Minibinder substitutions against a Lactobacillales STAS domain-containing protein

The target was a STAS domain-containing protein from Lactobacillales.

Target sequence: MLLSIFVFIAKVSKLKFNKANETIYISGQLFFASANSLIEYFEKQDPQENIMIDLSHVHIWDESGIDALFATLNILDTKYHSYKIVGLQTTNMKLKAKIDSINSL

Starting binder sequence: SNFFEDAAQDEDFRVLAKFLLDNADYFIELASGRKDAAAKFKSYRDQLRADKFDSPEEKTEVNLRFMFSVIEFLVDLANQ

The predicted pose of the binder on its target:
């Protein structure tokens, strides 16, 4: 039972990052267990002029995931001249208002 | 849709989902000092017990939300 908890959470908390040209494609599940991985990825990126971040394959489950996304936006403000977030969506109505505020930027 | 199908077929997911539902009353009682968490657990328990989902994907999503909520609560409790 404890092993099943660990194994399942370890499997679903992995985010995948694929950088091609000036676009970073992110996929996976964004929630309390993966939130830090998102932040750490961008903390390690070298400053660049422009970046596009494609979140169309990211699913956000909780407020920790949203908070990590907002923390990531603060990091982007310090590392890139300009950035654009595309593809961010959720079916969770409680989180939708927060996500819509991000997409309106 | 691929994620929900993959999760539903995962043996560790199935074991955990069954365990949480079988013991839902225990987790609700454990969360009694945190009314927001207890209310969420009650809602998920009631939906899963009723089993009146429109699709297997909807049921899988509710199982995942229950699972993530309980695990997050236990992690918070452990970090007190």

All structures and effects on binding described here were computed, and none was measured.

Step 1. L16Q, in helix 2 of the starting binder, lowered predicted affinity. The leucine had rested against target I5, whereas the glutamine could not be placed reliably. A polar amide was probably a poor partner for that hydrocarbon side chain. The starting design remained the template, the best design so far and the basis for the next step.

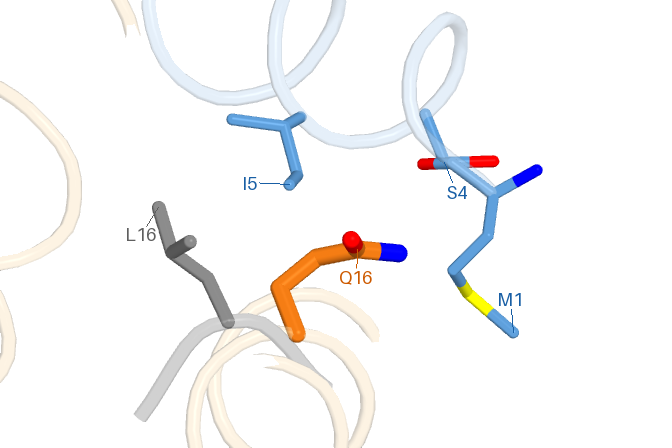
L16Q beside target M1, S4 and I5, with the old side chain in gray, the new one in orange and target residues in blue. These views use one predicted model apiece and draw its polar contacts as dashes; the description keeps to bonds found in a majority of the models.

Step 2. With M67I in helix 4, the design was more likely to bind, by the model. Both methionine and isoleucine lay against target F8, and after the substitution binder L16 also reached that ring. The stiffer, branched isoleucine may have helped the nonpolar residues settle around it. M67I entered the template.

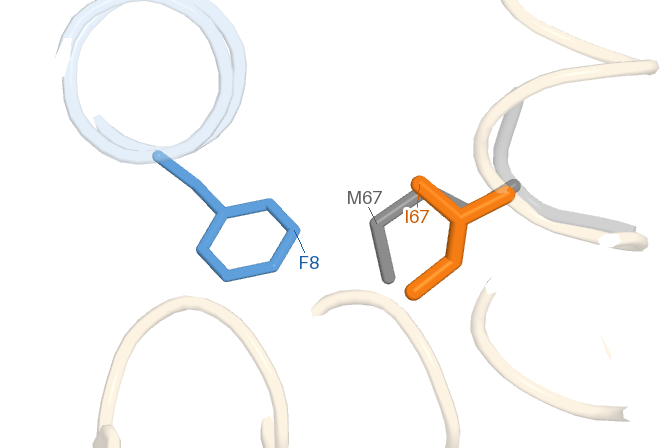
M67I and target F8.

Step 3. D12M and F13H, made together in helix 2, gave much lower predicted affinity. Binder D12 had formed a salt bridge with target K11, hydrogen-bonded to target S4 and touched target V7, while binder F13 had leaned on target F8. Neither new side chain had a dependable modelled position. Removing the charge or making the ring more polar could each have been costly. The template was unchanged.

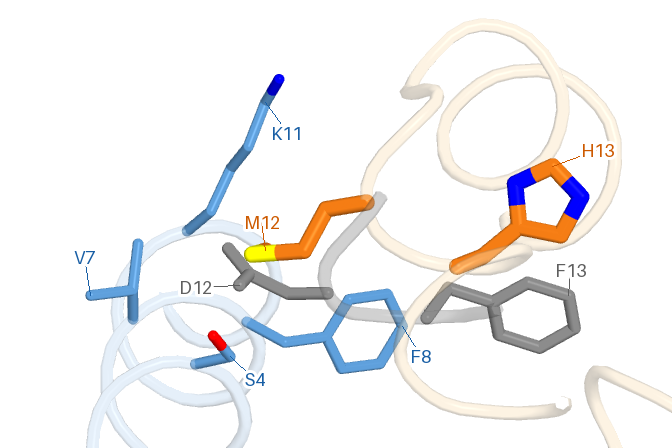
D12M and F13H with target S4, V7, F8 and K11.

Step 4. After L16A in helix 2, predicted affinity was much higher. Leucine had touched target M1, I5 and F8, and alanine kept only I5. New contacts appeared around it, however: binder A7, D12 and V15 met target F8, K11 and S4, respectively, although binder E72 lost its hydrogen bond to target S64. The smaller nonpolar side chain plausibly let its neighbours sit closer to the target helix. L16A was carried forward.

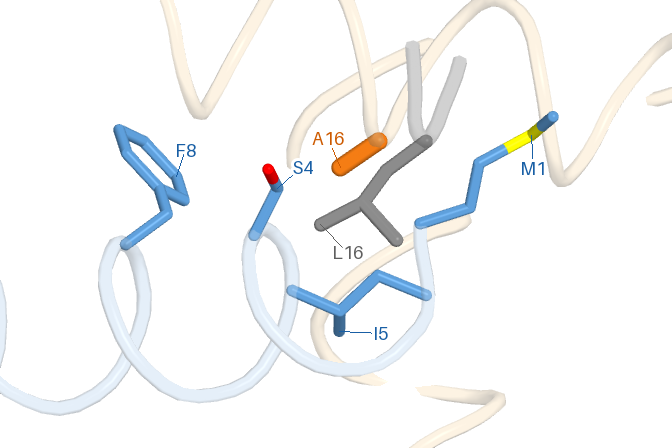
L16A near target M1, S4, I5 and F8.

Step 5. R65E, a charge reversal in helix 4, made the design less likely to bind in the model. Arginine and glutamate both lay against target W61, so the contacts did not explain the difference. One possibility was that another acid was unwelcome in the neighbourhood of target D62. The template kept R65.

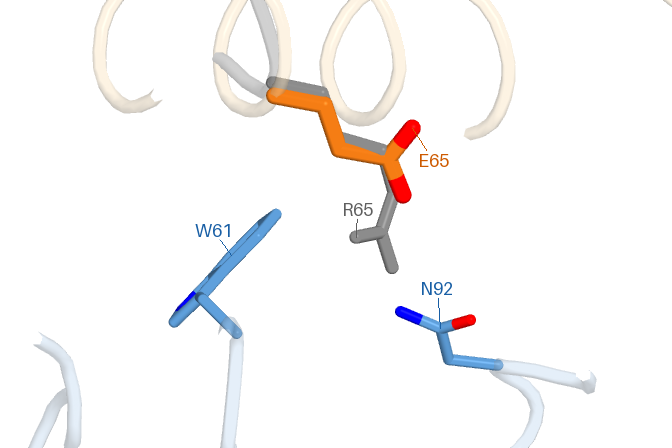
R65E with target W61 and N92.

Step 6. F4A in helix 1, D10S in the following loop and F68S in helix 4 together left predicted affinity far lower. Binder F4 had touched target W61, and binder D10 had contacted target F8 and paired with the charge of target K11. Binder F68 had nestled among target I9, V12, F31 and W61. The placement of all three replacements was uncertain. Two rings and a salt bridge partner were removed at once, so no single substitution could be blamed, and none was kept.

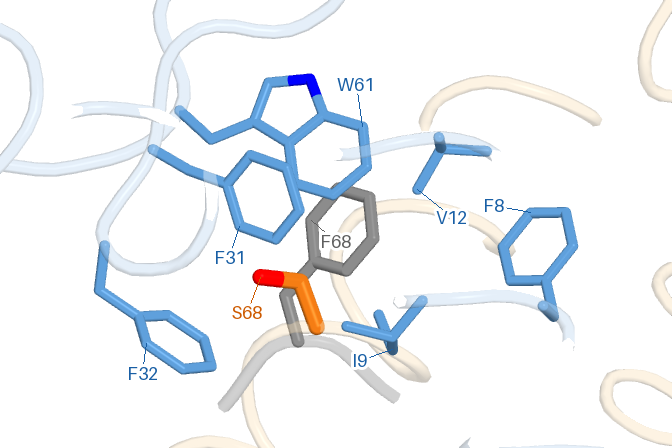
F68S among target F8, I9, V12, F31, F32 and W61.

Step 7. The design carrying F3Y in helix 1 was far less likely to bind, by the model. Phenylalanine had spanned target V12, Q29 and W61, but tyrosine reached only Q29. Binder A7 also lost target F8 and binder D12 lost target S4, while binder E61 gained a hydrogen bond to target T91. The added hydroxyl may have forced the ring out of its largely nonpolar site and shifted the binder. F3 stayed in the template.

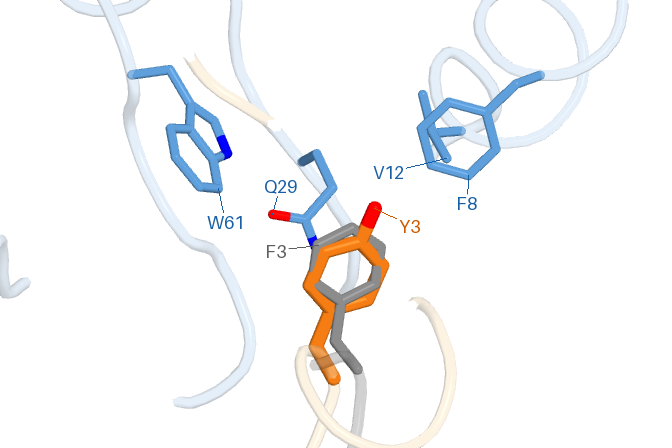
F3Y alongside target F8, V12, Q29 and W61.

Step 8. F19W, in helix 2, left predicted affinity about the same. Tryptophan covered target M1, L2 and I5 just as phenylalanine had, although binder L20 lost contact with target I5 and binder I67 with target F8. This end of the target apparently had room for a larger ring but offered no net reward for it. The template retained F19.

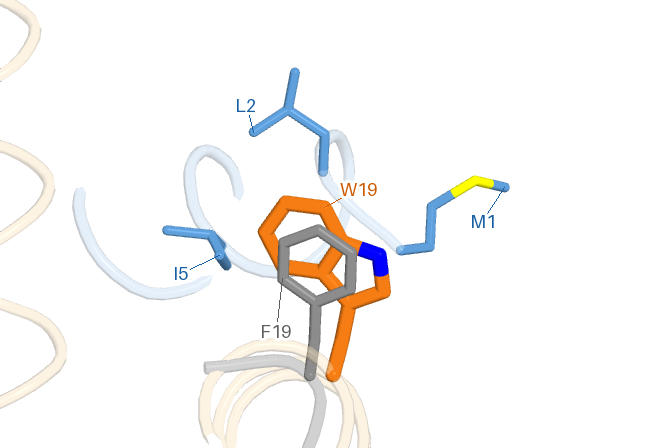
F19W next to target M1, L2 and I5.

Step 9. With F68N alone in helix 4, predicted affinity was much lower. The phenyl ring had bridged target I9 and V12, in a helix, and target F31 and W61, in loops. The model gave no clear position for the asparagine. A short, polar side chain presumably could not fill this hydrophobic site, which suggested that F68S had contributed to the result of step 6. F68N was dropped.

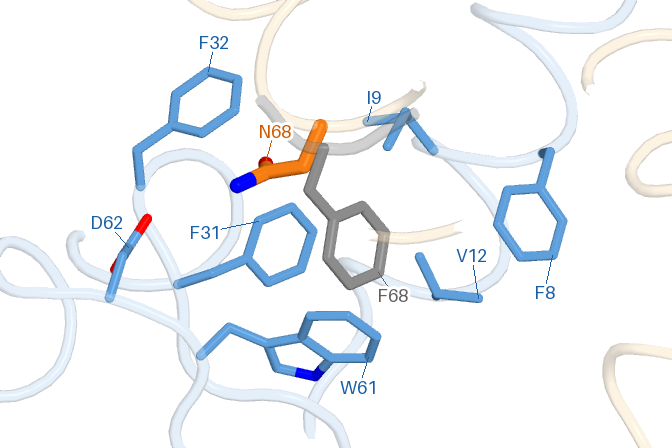
F68N with target F8, I9, V12, F31, F32, W61 and D62.

Step 10. Combining A7W in helix 1, D10M in the loop and E72N in helix 4 made binding far less likely in the model. Binder A7 and D10 had both touched target F8, with D10 also salt-bridged to target K11. Binder E72 had lain on target F32, near the like charge of target D62. Where the new side chains sat was unclear. Crowding by tryptophan and loss of the salt bridge were plausible causes, but neither was isolated. The template stayed as it was.

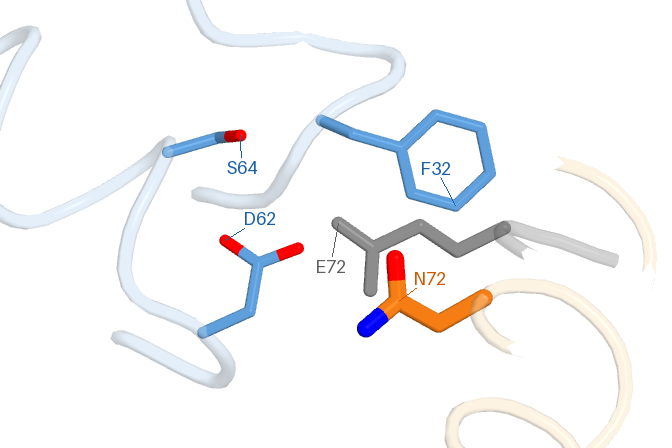
E72N near target F32, D62 and S64.

Step 11. D10S in the loop and F68Q in helix 4 produced a large fall in predicted affinity. The pair removed the acid that had met target K11 and the ring that had sat among target I9, V12, F31 and W61, and neither replacement was positioned with confidence. Given step 9, an amide at binder position 68 might have been enough to cause the fall, leaving the cost of D10S unknown. Both were set aside.

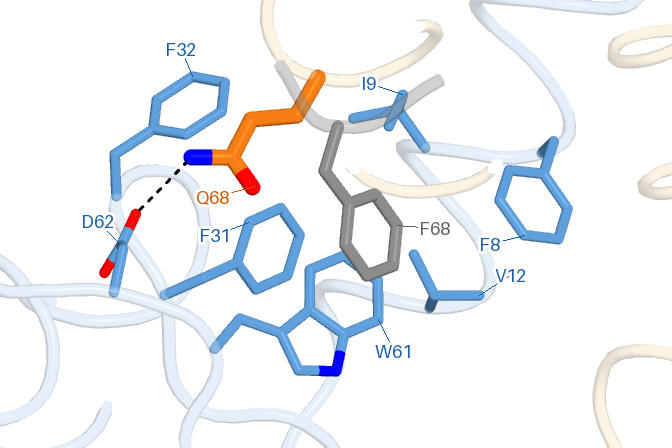
F68Q among target F8, I9, V12, F31, F32, W61 and D62.

Step 12. F68Y, in helix 4, left the design much less likely to bind, by the model. Tyrosine touched the same target residues as phenylalanine, namely I9, V12, F31 and W61, so the contacts alone gave no reason. Burying a hydroxyl without a hydrogen-bond partner is generally costly, and a site intolerant of polar groups would also fit the serine, asparagine and glutamine variants. The template kept F68.

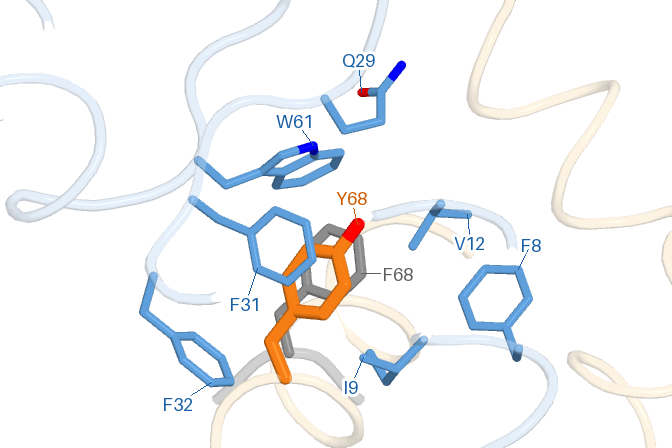
F68Y with target F8, I9, V12, Q29, F31, F32 and W61.

Step 13. F4Y in helix 1 and E72G in helix 4 together raised predicted affinity. Binder Y4 maintained the contact with target W61. Binder G72 only grazed target F32, where glutamate had packed, but it no longer held a negative charge near target D62. Binder I67 lost target F8, and binder I71 lost target I9. Relief of charge repulsion may have outweighed the lost packing, although neither substitution was tested alone. Both joined the template.

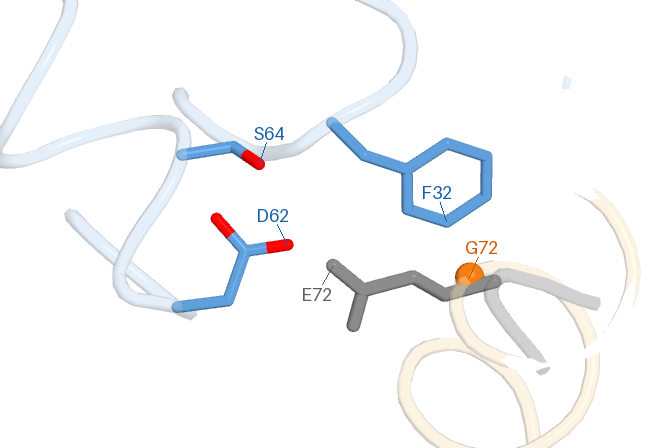
E72G beside target F32, D62 and S64.

Step 14. With D10W in the loop between helices 1 and 2, predicted affinity was far lower. Tryptophan lay across target F8, K11 and V12 but could not make the aspartate's salt bridge to K11. Binder I67 regained target F8, while binder A7 lost it, and binder D12 lost its hydrogen bond to target S4 and its contact with target V7. The missing charge, the added bulk or both probably unsettled this region. D10 was retained.

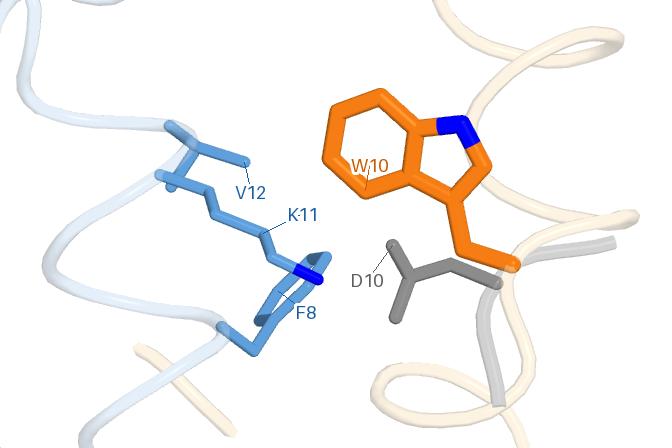
D10W with target F8, K11 and V12.

Step 15. F3A in helix 1, D12L in helix 2 and V75A in helix 4 gave a design that the model found much less likely to bind. Binder F3 had contacted target V12, Q29 and W61, and binder D12 had made polar bonds to target S4 and K11. Binder V75 had only brushed target F32. None of the replacements took up a well-defined position. The first two substitutions had more to disrupt and seemed the likelier causes. All three were discarded.

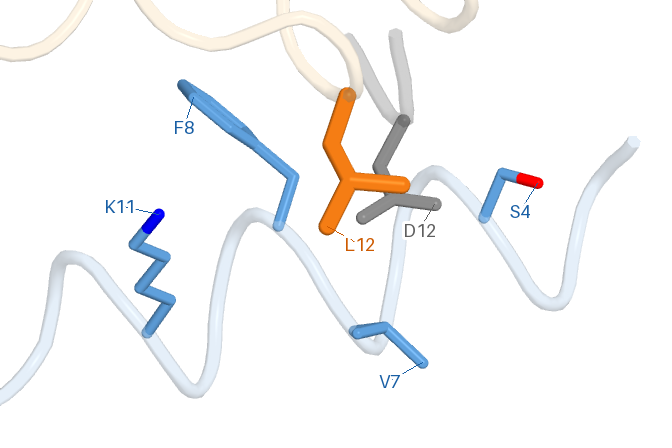
D12L near target S4, V7, F8 and K11.

Step 16. After E29R in helix 2, with T60V and I71G in helix 4, predicted affinity was higher. Binder positions 29 and 60 had no consistent contact with the target before or after. Binder I71 had pressed on target I5 and F32, whereas glycine only skimmed those two and target F6 and I9. Binder I67 gained target F8 and I9, and binder A16 gained target S4, to which binder D12 lost its hydrogen bond. Less bulk may have let helix 4 approach more closely, but indirect effects of E29R or T60V could not be excluded. All three passed into the template.

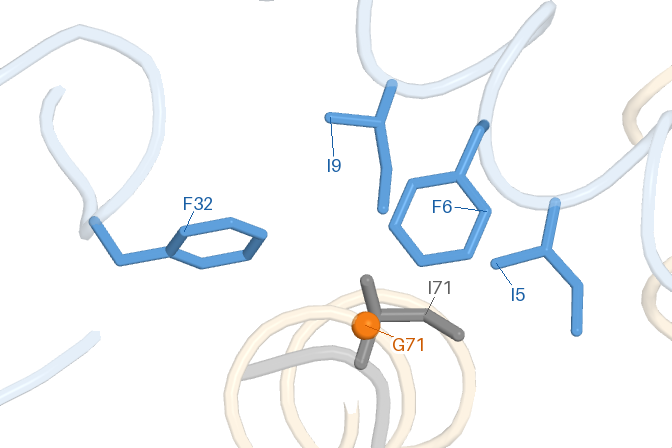
I71G alongside target I5, F6, I9 and F32.

Step 17. The F19Y variant, altered in helix 2, was about as likely to bind as the template, by the model. Tyrosine preserved the contacts with target M1, L2 and I5. Together with step 8, this suggested that the site accepted a range of aromatic rings, perhaps because a polar edge could face solvent. The substitution was not adopted.

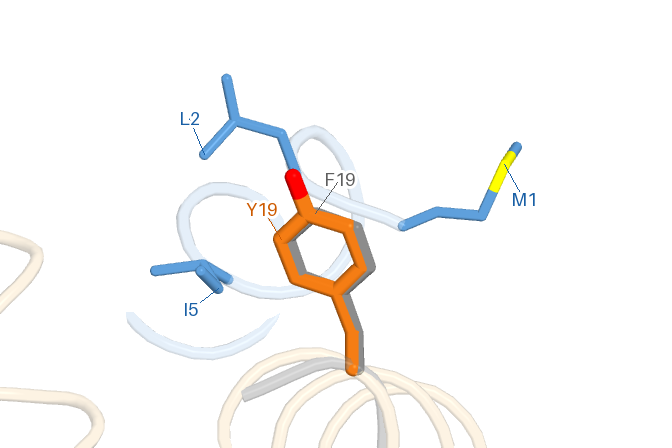
F19Y with target M1, L2 and I5.

Step 18. A16L, which restored the starting residue in helix 2, lowered predicted affinity. Leucine kept alanine's contacts with target S4 and I5 and added target F8. Binder I67 and V70 also reached target I5, and binder Y4 hydrogen-bonded to target H59. However, binder A7 lost target F8, and binder D12 no longer packed against target V7 and K11. This partly mirrored step 4, again suggesting that leucine held its neighbours away from the target helix. A16 remained.

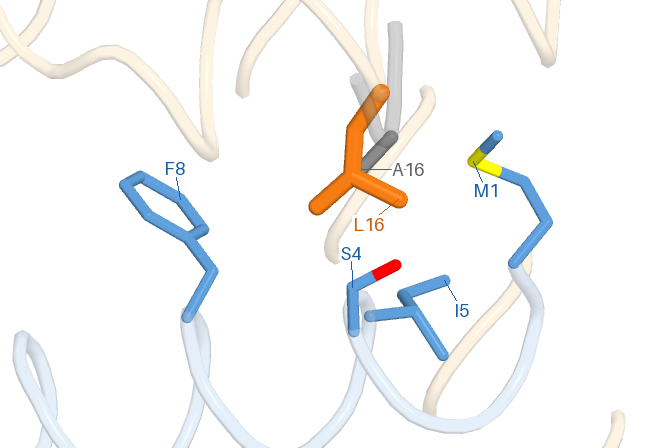
A16L beside target M1, S4, I5 and F8.

Step 19. D12E, in helix 2, made little difference to predicted affinity. Glutamate still touched target V7 and F8, but it exchanged the salt bridge and packing with target K11 for a hydrogen bond and packing with target S4. Binder V15 also lost target M1. The longer acid seemed to trade one polar interaction for another of similar worth. The template kept D12.

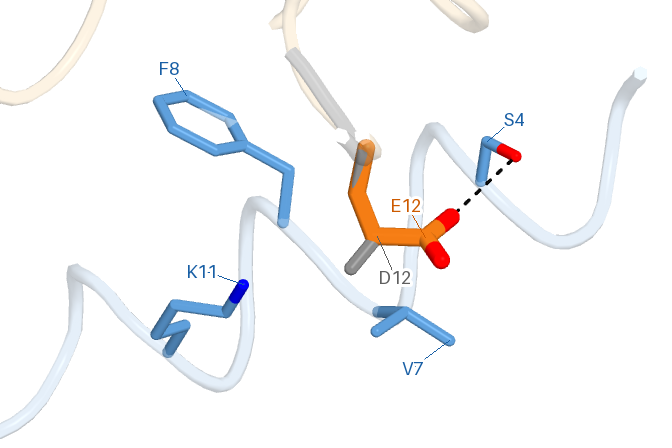
D12E with target S4, V7, F8 and K11.

The best design overall was the template from step 16, which carried F4Y, L16A, E29R, T60V, M67I, I71G and E72G. Its predicted affinity was much higher than that of the starting design, and its interface was modelled with confidence.

Final binder sequence: SNFYEDAAQDEDFRVAAKFLLDNADYFIRLASGRKDAAAKFKSYRDQLRADKFDSPEEKVEVNLRFIFSVGGFLVDLANQ

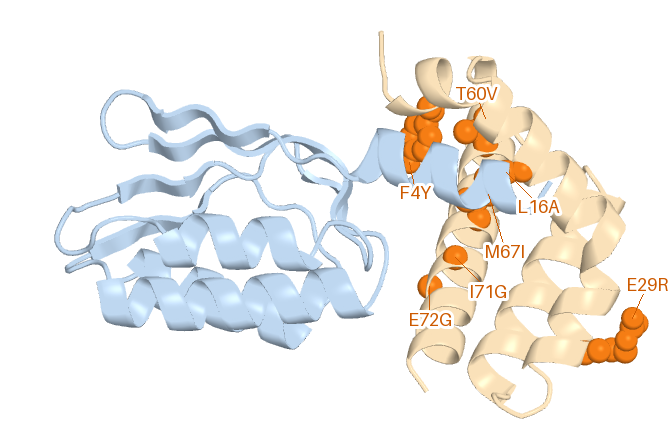
The final complex, with the target in pale blue, the binder in pale orange and the side chains that differ from the start as orange spheres.

The predictions favored a binder that fitted closely against the nonpolar face of the target helix bearing I5, F8, I9 and V12, and against target F31, F32 and W61. Binder F3 and F68 were the clearest anchors, and both called for phenylalanine, since even tyrosine was strongly disfavored. Binder F13, L64 and I67 gathered around target F8, with isoleucine preferred to methionine at position 67. Binder position 19 accepted phenylalanine, tyrosine or tryptophan about equally.

Around these anchors, the predictions favored a small nonpolar residue at binder position 16, aspartate at 10 to pair with target K11, either acid at 12, and arginine over glutamate at 65. Glycines at binder positions 71 and 72 belonged to favored combinations, although their separate effects were unknown. The features to avoid, by the model, were polar groups on the two anchors, bulk at binder positions 10 and 16, and probably negative charge near target D62.